# Designing a nanobody against YbaQ

The target is the putative HTH-type transcriptional regulator YbaQ, from bacteria.

Target sequence: MTAYIPPKHPGAILLEKFLIPLGITQLVLSKDVNIPLRRINEICRGKRSMTPETAFRLAIYFQMSPEVWLVMQHRYELELIKQKDAVRLKREVRPFSGVIGDIAACYQ

Starting nanobody, numbered sequentially along the chain: QVQLQESGGGLVQPGGSLRLSCTASESILSIFMMGWYRQISGKERELVARIMLENGNTDYSDSVKGRFTITRDNTKNTVYLQMNSLKRGDTAVYYCNALVFSGGDFDWIWGQGTQVTVSS

This is the structural model for those sequences.
Amino acid sequence: MTAYIPPKHPGAILLEKFLIPLGITQLVLSKDVNIPLRRINEICRGKRSMTPETAFRLAIYFQMSPEVWLVMQHRYELELIKQKDAVRLKREVRPFSGVIGDIAACYQ
Amino acid sequence: QVQLQESGGGLVQPGGSLRLSCTASESILSIFMMGWYRQISGKERELVARIMLENGNTDYSDSVKGRFTITRDNTKNTVYLQMNSLKRGDTAVYYCNALVFSGGDFDWIWGQGTQVTVSS
């Protein structure tokens, strides 16, 4: 139960949990998935988002669901929002009341 | 936390067979791959076999191809390593491992290891 955990970029997960443990260099990955090495490096360093096309290429390579990579990318982005913008967004957005009949009567 | 439970190690004569098993503690977790590594005394841990749990594709080190077979239980998070035609050079501690997706991240989980000794 820590008060703060930095969000983990999916590129860090790719590097630390896949490439390094499986002995795959970024160069080999770049050639096998047909993505420029610079782009692979930027993803692994957390400087570039995983796009749906990149996720699909990685899913073919690792023989897995492409949605896993996109879920990790979206979780990363939502955690950044939670840390940076949540107070502002909570102020800007009025939660649904849960009483649909009352809301409808009010506008009628 | 996922834990791996290994069994099946022991002492066997050259040419003999053993079957190792490894079960992950929680069947509801997404296990992406499982495998076996071994550590021969005085050497670094090396891959023996692994299996991709989604499609069943396998990979083996050259030193065990044709002698060892990794299989999975389709309904449980369990893999087996059938080791046939064992040689003295196969003597090692055998470790099960798994790559598990949990909480939006992947983690490599290792078993405690089981000793396999091939000796006359």

Every structure and binding effect described here is a computer prediction, not a measurement.

## CDR3 and CDR1 around the target's Lys17 and Met64

The first candidate mutates the nanobody's Gly103 to Tyr and Trp108 to Phe, which is predicted to be strongly deleterious. Gly103 only grazes the target's Arg75, but Trp108 hydrogen-bonds to the backbone of target Lys17 and rests against Lys17, Pro21 and Leu22. Phe lacks the indole NH for that bond, a plausible cost, though no reliable pose emerges to confirm it. The starting design remains the incumbent, the best so far.

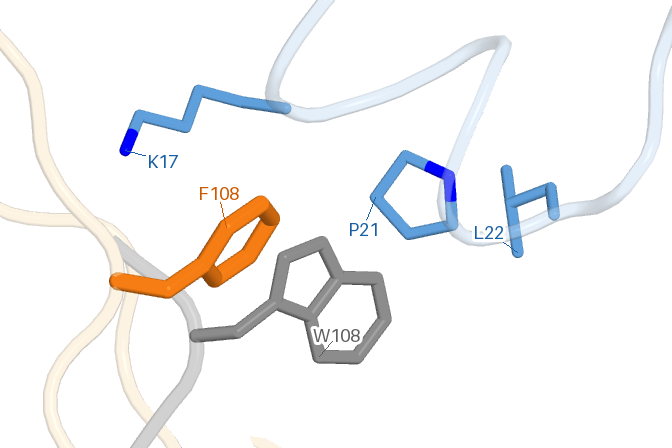
Trp108 to Phe beside target Lys17, Pro21 and Leu22, with the old side chain gray, the new one orange and target residues blue. Dashes in these pictures mark polar contacts in a single prediction; the text goes by what most predictions agree on, which may be fewer bonds.

Phe32 to Ile with Gly103 to Phe is predicted to be deleterious. Ile32 still meets the target's Met64, and the new ring at 103 hardly reaches target Arg75. Meanwhile, the nanobody's Asp105 loses its salt bridges to target Lys8 and Lys17 and its contact with Ile13. Replacing a flexible glycine may have shifted CDR3.

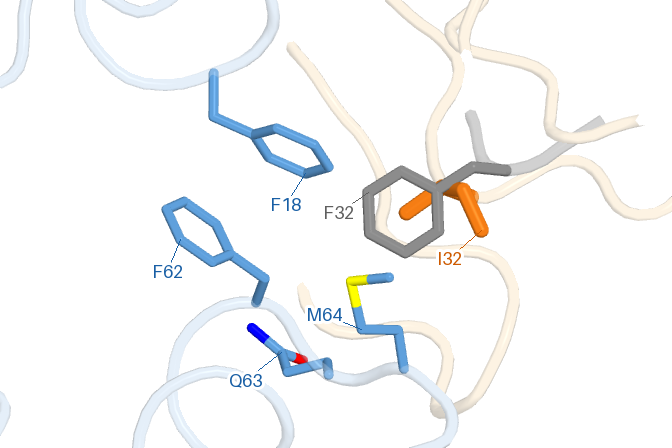
Phe32 to Ile near target Phe18, Phe62 and Met64.

A strongly deleterious effect is predicted for Phe32 to Tyr, Leu99 to Phe and Trp108 to Ile. In the incumbent, Phe32 touches the target's Met64 and Leu99 its Phe18. Both side chains grow, while Ile108 has neither tryptophan's broad ring nor its hydrogen-bond donor. The complex cannot be modelled confidently, so the cause stays open.

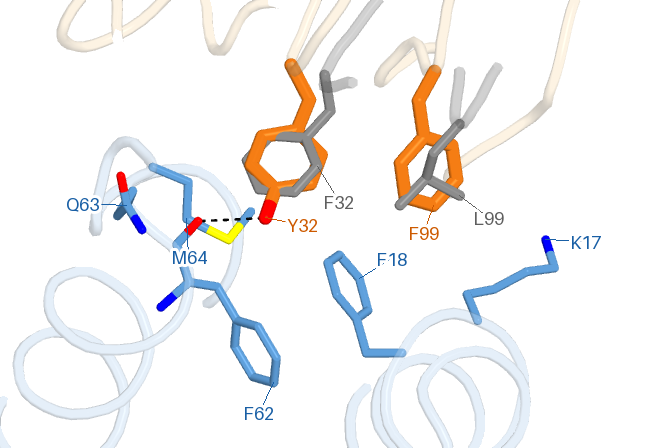
Phe32 to Tyr and Leu99 to Phe near target Phe18 and Met64.

## The flanks at target Gln63 and Arg75

Asn55 to Gly together with Gly104 to Phe is predicted to be beneficial. Position 55 gives up its hydrogen bond to the target's Gln63, while position 104 goes from brushing target Ile13, Met72 and Arg75 to packing against Arg75. An aromatic ring suits arginine's long side chain and flat charged tip, which may outweigh the lost bond. Both mutations enter the incumbent.

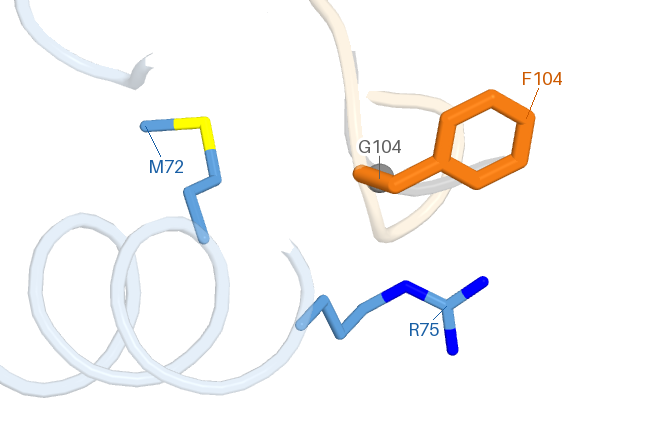
Gly104 to Phe beside target Met72 and Arg75.

Next come Gly55 to Asp and Asn57 to Thr, predicted to be strongly deleterious. Thr57 turns a simple contact with the target's Gln63 into a hydrogen bond, and Asp55, like the glycine, only skims that residue. The contacts do not explain the drop, although an unpaired charge at 55 could be costly.

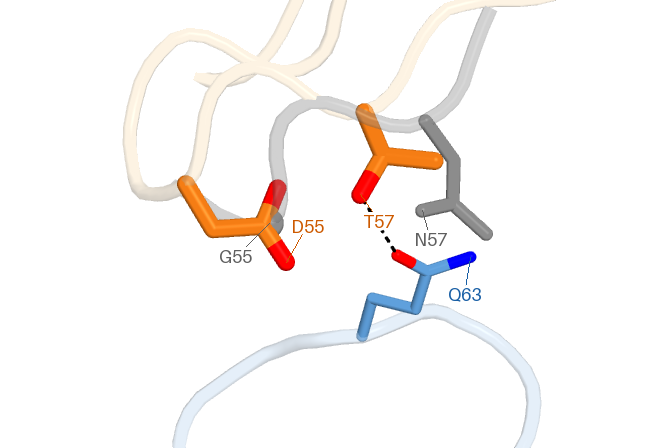
Asn57 to Thr and Gly55 to Asp beside target Gln63.

## CDR3 across the target's helices

Mutating Phe106 to His and Asp107 to Leu is predicted to be strongly deleterious. Phe106 nestles among the target's Ile13, Lys17, Phe18, Met64, Val68 and Met72, with a backbone hydrogen bond to Lys17, and Asp107 forms a salt bridge with that same lysine. No trustworthy pose results, but polar histidine seems ill suited to this greasy pocket, and leucine cannot pair with a charge.

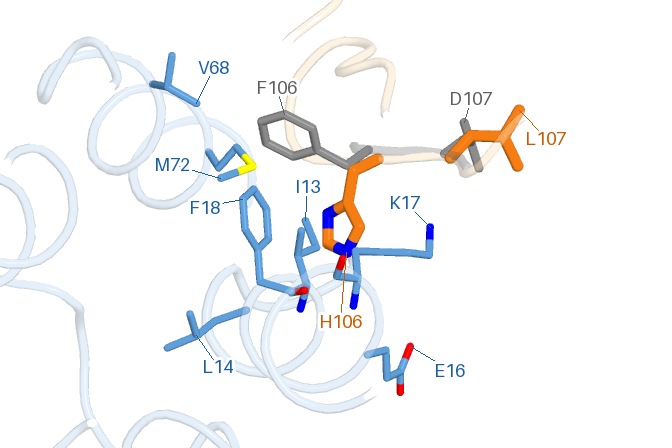
Phe106 to His and Asp107 to Leu, overlaid on the incumbent's pose near target Ile13, Lys17 and Phe18.

For Gly56 to Tyr, Asp105 to Leu and Trp108 to His, the prediction is also strongly deleterious, with the binding pose left uncertain. Leu105 cannot keep aspartate's salt bridges to the target's Lys8 and Lys17. His108 offers less surface for target Pro21 and Leu22, and Tyr56 adds bulk where glycine only grazes target Gln63. Any of these could contribute.

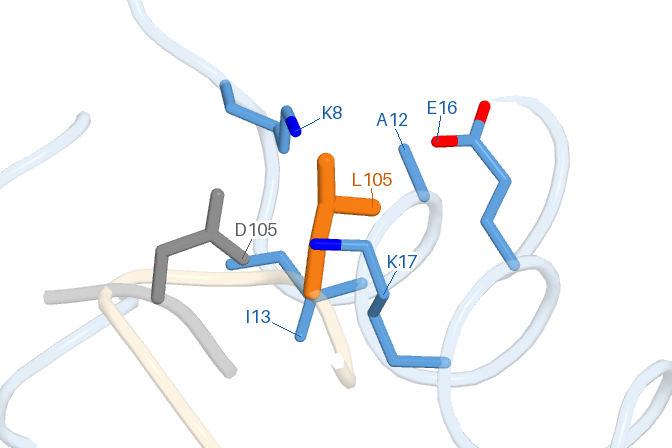
Asp105 to Leu, overlaid on the incumbent's pose near target Lys8, Ile13 and Lys17.

Phe104 to Pro with Phe106 to Trp is predicted to be deleterious. Pro104 trades ring packing on the target's Arg75 for a backbone hydrogen bond. Trp106 keeps most of the pocket contacts, but the nanobody's Phe101 pulls away from target Val68 and Met72, and its Asn57 from Gln63. A larger ring and a stiffer loop may displace their neighbours, and contacts gained at nanobody positions 32 and 99 apparently do not compensate.

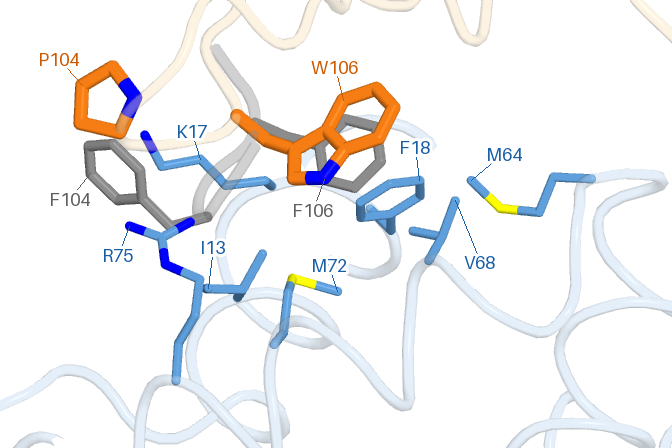
Phe106 to Trp and Phe104 to Pro near target Phe18, Met72 and Arg75.

## Around target Gln63 and Val68

The candidate carrying Asn57 to Thr and Phe101 to Leu is predicted to be beneficial and becomes the incumbent. Thr57 hydrogen-bonds to the target's Gln63, as does the backbone of the nanobody's Gly55. Leu101 touches target Val68 and Met72 more lightly than Phe did, while the nanobody's Phe104 now reaches target Val71. Since Thr57 is accommodated here, Asp55 looks the likelier cause of the earlier drop.

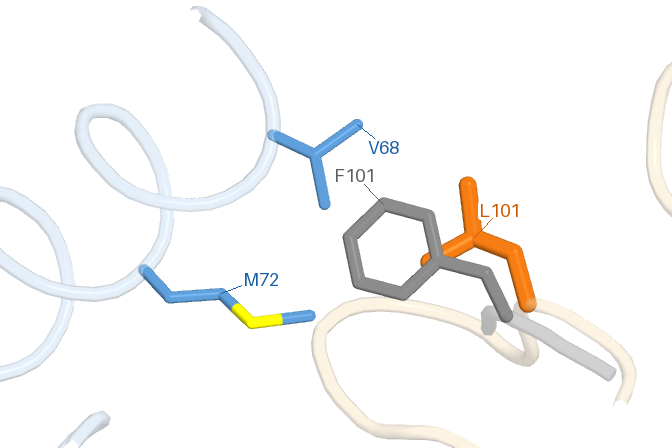
Phe101 to Leu beside target Val68 and Met72.

Ile28 to Phe, Phe32 to Val and Glu54 to Arg are jointly predicted to be beneficial. Position 28 has no lasting target contact either way. Val32 leaves the target's Met64 and just brushes its Phe18 and Phe62, while Arg54 reaches target Met64 as well as the Gln63 that glutamate touched. The longer arginine may take over surface vacated by Phe32, though no mutation is tested alone. All three are carried forward.

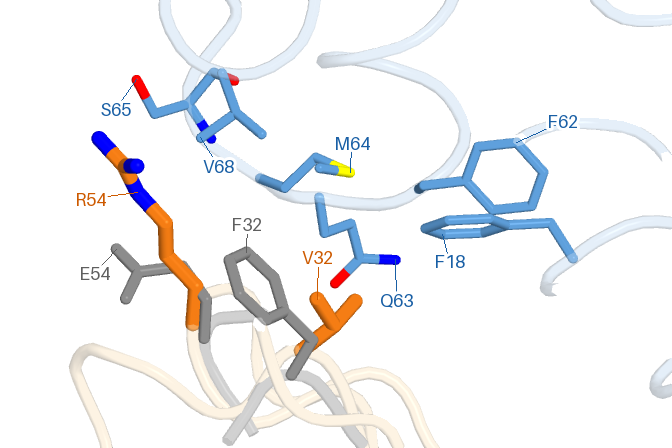
Glu54 to Arg and Phe32 to Val near target Phe62, Gln63 and Met64.

Combining Leu99 to Ile, Leu101 to Pro and Phe104 to His is predicted to be strongly deleterious. Position 99 loosens against the target's Phe18, position 101 loosens against its Val68, and His104 keeps target Arg75 but loses Val71. The nanobody's Phe106 gains contact with target Trp69, yet Asp107 loses its salt bridge. Branching and proline near the backbone may reshape the loop and thin its hydrophobic packing.

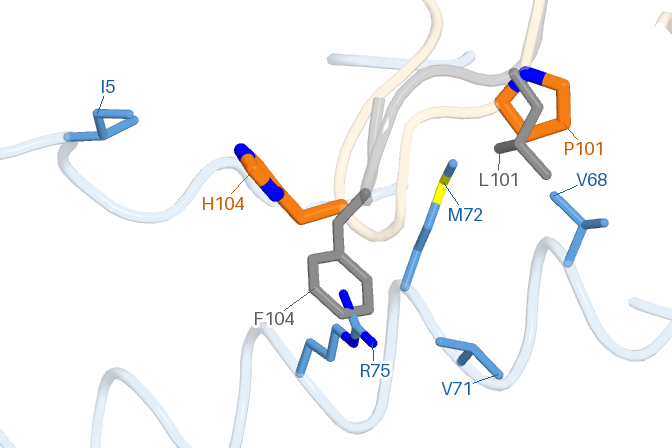
Phe104 to His and Leu101 to Pro near target Val68, Val71 and Arg75.

## Target Phe62, Leu22 and their surroundings

Met52 to Thr with Leu101 to Phe is predicted to be deleterious. Methionine lies against the target's Phe62 and Gln63, whereas the shorter threonine hydrogen-bonds to Gln63 but misses Phe62. Phe101 adds contact with target Met72, and the nanobody's Gly103 gains a backbone bond to Arg75, while its Phe104 loses Val71. The new hydrogen bonds seem not to repay the lost nonpolar contacts.

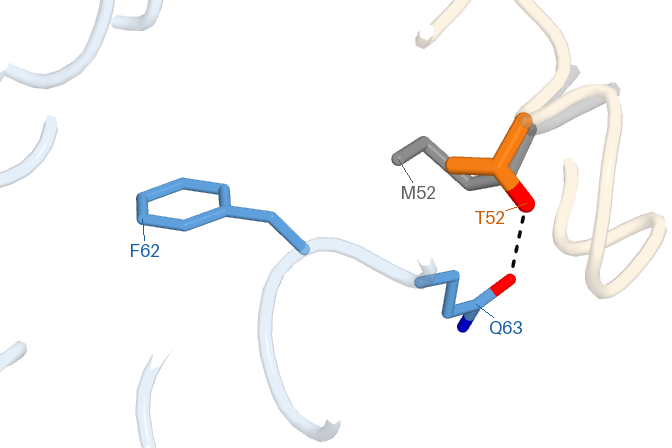
Met52 to Thr beside target Phe62 and Gln63.

The prediction for Met33 to Leu plus Asp107 to Thr is deleterious. Leu33 preserves the packing against the target's Leu22, and the nanobody's Val32 settles onto target Phe18. Uncharged Thr107, however, loses the salt bridge to target Lys17 and finds no stable partner, making it the more likely liability.

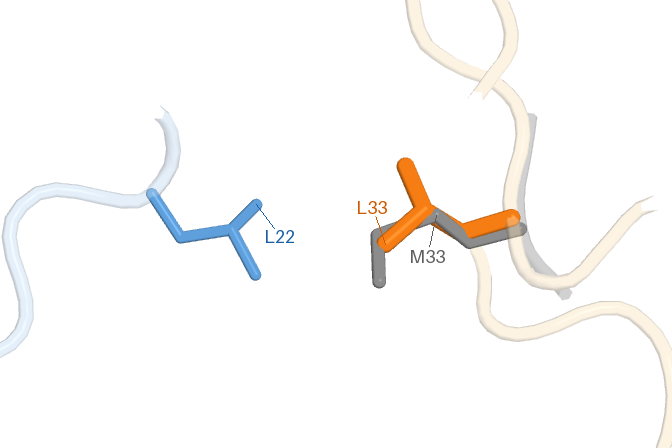
Met33 to Leu beside target Leu22.

Met34 to Val, Met52 to Thr and Gly103 to Asp make up another candidate, predicted to be deleterious. Neither 34 nor 103 holds a steady target contact before or after. The visible change is again Thr52, which gains a hydrogen bond to the target's Gln63 at the expense of its Phe62.

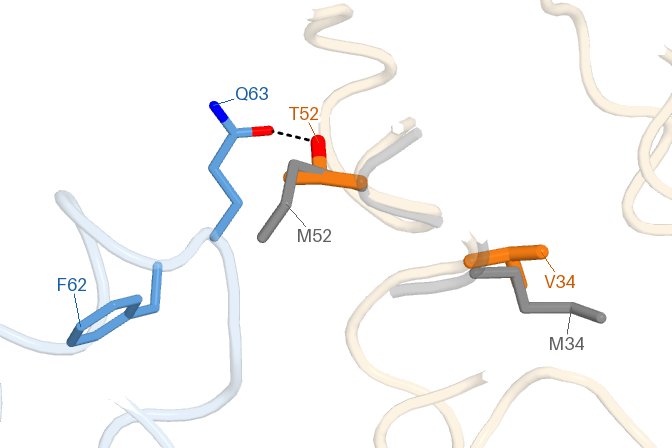
Met52 to Thr and Met34 to Val, shown with target Phe62 and Gln63.

Leu99 to Phe, Phe104 to Asn and Trp108 to Tyr are together predicted to be strongly deleterious. Phe99 adds the target's Lys17 to its Phe18 contact, but Asn104 loses target Val71. Tyr108 keeps the hydrogen bond to target Lys17 and still touches Pro21, but misses Leu22. The nanobody's Arg50 also leaves Leu22, and its Asp105 leaves Ile13. This suggests that tryptophan's breadth matters alongside its hydrogen bond.

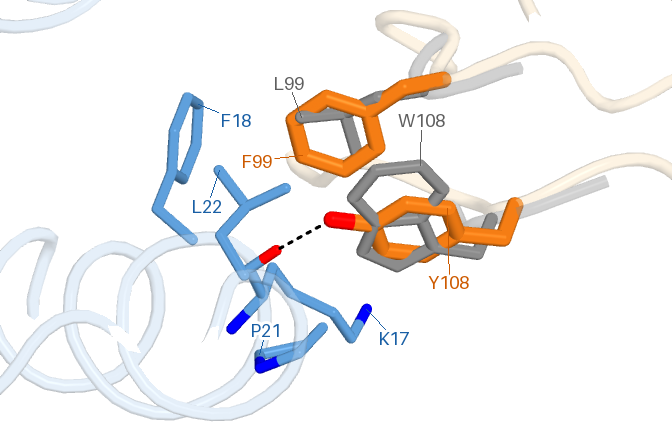
Trp108 to Tyr and Leu99 to Phe near target Lys17, Phe18, Pro21 and Leu22.

With Met34 left intact, Met52 to Thr and Gly103 to Asp are predicted to be deleterious, so Val34 is not needed for the decline. Thr52 once more swaps the target's Phe62 for a bond to its Gln63, and Asp103 finds no partner. Thr52 is the common thread, though an effect of Asp103 on loop shape remains possible.

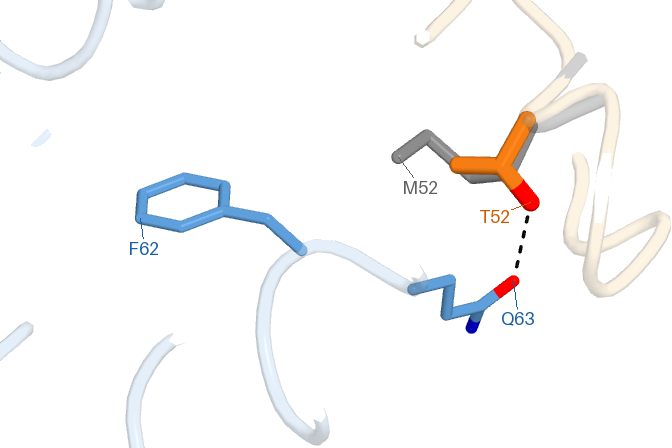
Met52 to Thr next to target Phe62 and Gln63.

## The pocket beside target Val68 and Met72

Gly56 to Asp with Phe106 to Trp is predicted to be strongly deleterious. Trp106 keeps the same partners as phenylalanine, and Asp56 scarcely meets the target's Gln63. The losses lie elsewhere: the nanobody's Arg54 leaves target Gln63 and Met64, and its Leu101 leaves Val68. Both Trp106 candidates loosen position 101, consistent with crowding, but Asp56 could also disturb CDR2.

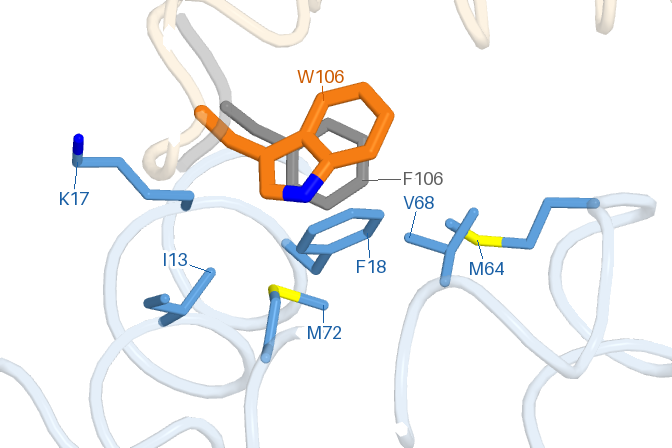
Phe106 to Trp among target Ile13, Phe18, Met64, Val68 and Met72.

Leu29 to Phe with Leu101 to Phe is predicted to be neutral, and the incumbent stays. Position 29 remains without a steady target contact, while Phe101 adds the target's Met72 to the Val68 that leucine touches. Position 101 thus appears to accept either residue, which points toward Thr52 in the earlier losing pair and Thr57 in the earlier winning one.

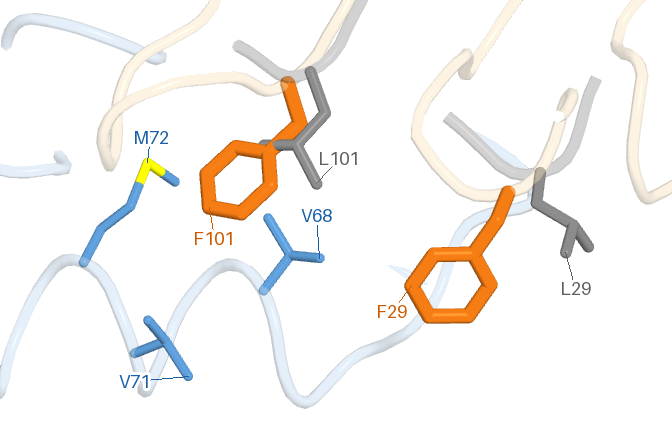
Leu101 to Phe and Leu29 to Phe, shown with target Val68, Val71 and Met72.

## What YbaQ wants from a binder

The best design carries Ile28 to Phe, Phe32 to Val, Glu54 to Arg, Asn55 to Gly, Asn57 to Thr, Phe101 to Leu and Gly104 to Phe. It is predicted to be far better than the start, with a confidently modelled interface.

Final nanobody: QVQLQESGGGLVQPGGSLRLSCTASESFLSIVMMGWYRQISGKERELVARIMLRGGTTDYSDSVKGRFTITRDNTKNTVYLQMNSLKRGDTAVYYCNALVLSGFDFDWIWGQGTQVTVSS

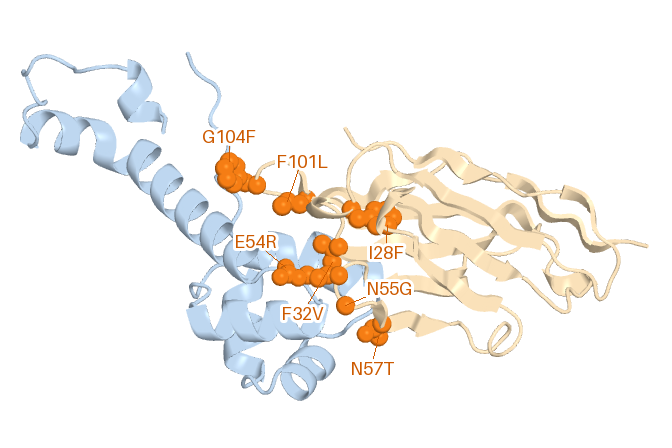
The final complex, with the target pale blue, the nanobody pale orange and side chains that differ from the start as orange spheres.

The predictions favor a CDR3 with a hydrophobic core and acidic edges. Phe106 fills the pocket formed by target Ile13, Phe18, Met64, Val68 and Met72. Asp105 and Asp107 pair with target Lys17, and Asp105 with Lys8 too. Trp108 bonds to the target's Lys17 backbone while covering Pro21 and Leu22, and Phe104 lies against target Val71 and Arg75. Leucine suits position 99, and leucine or phenylalanine suits 101.

In CDR2, they favor the long, nonpolar Met52 against target Phe62, Arg54 along target Gln63 and Met64, and Thr57 hydrogen-bonded to Gln63.

The models argue against resizing Phe106 or Trp108, removing either CDR3 aspartate, shortening Met52, putting proline at 101 or 104, or replacing the glycines at 55, 56 and 103. Because mutations came in groups, these preferences are inferences, but a recurring pattern is that a new hydrogen bond does not make up for lost hydrophobic packing at 52 or 104.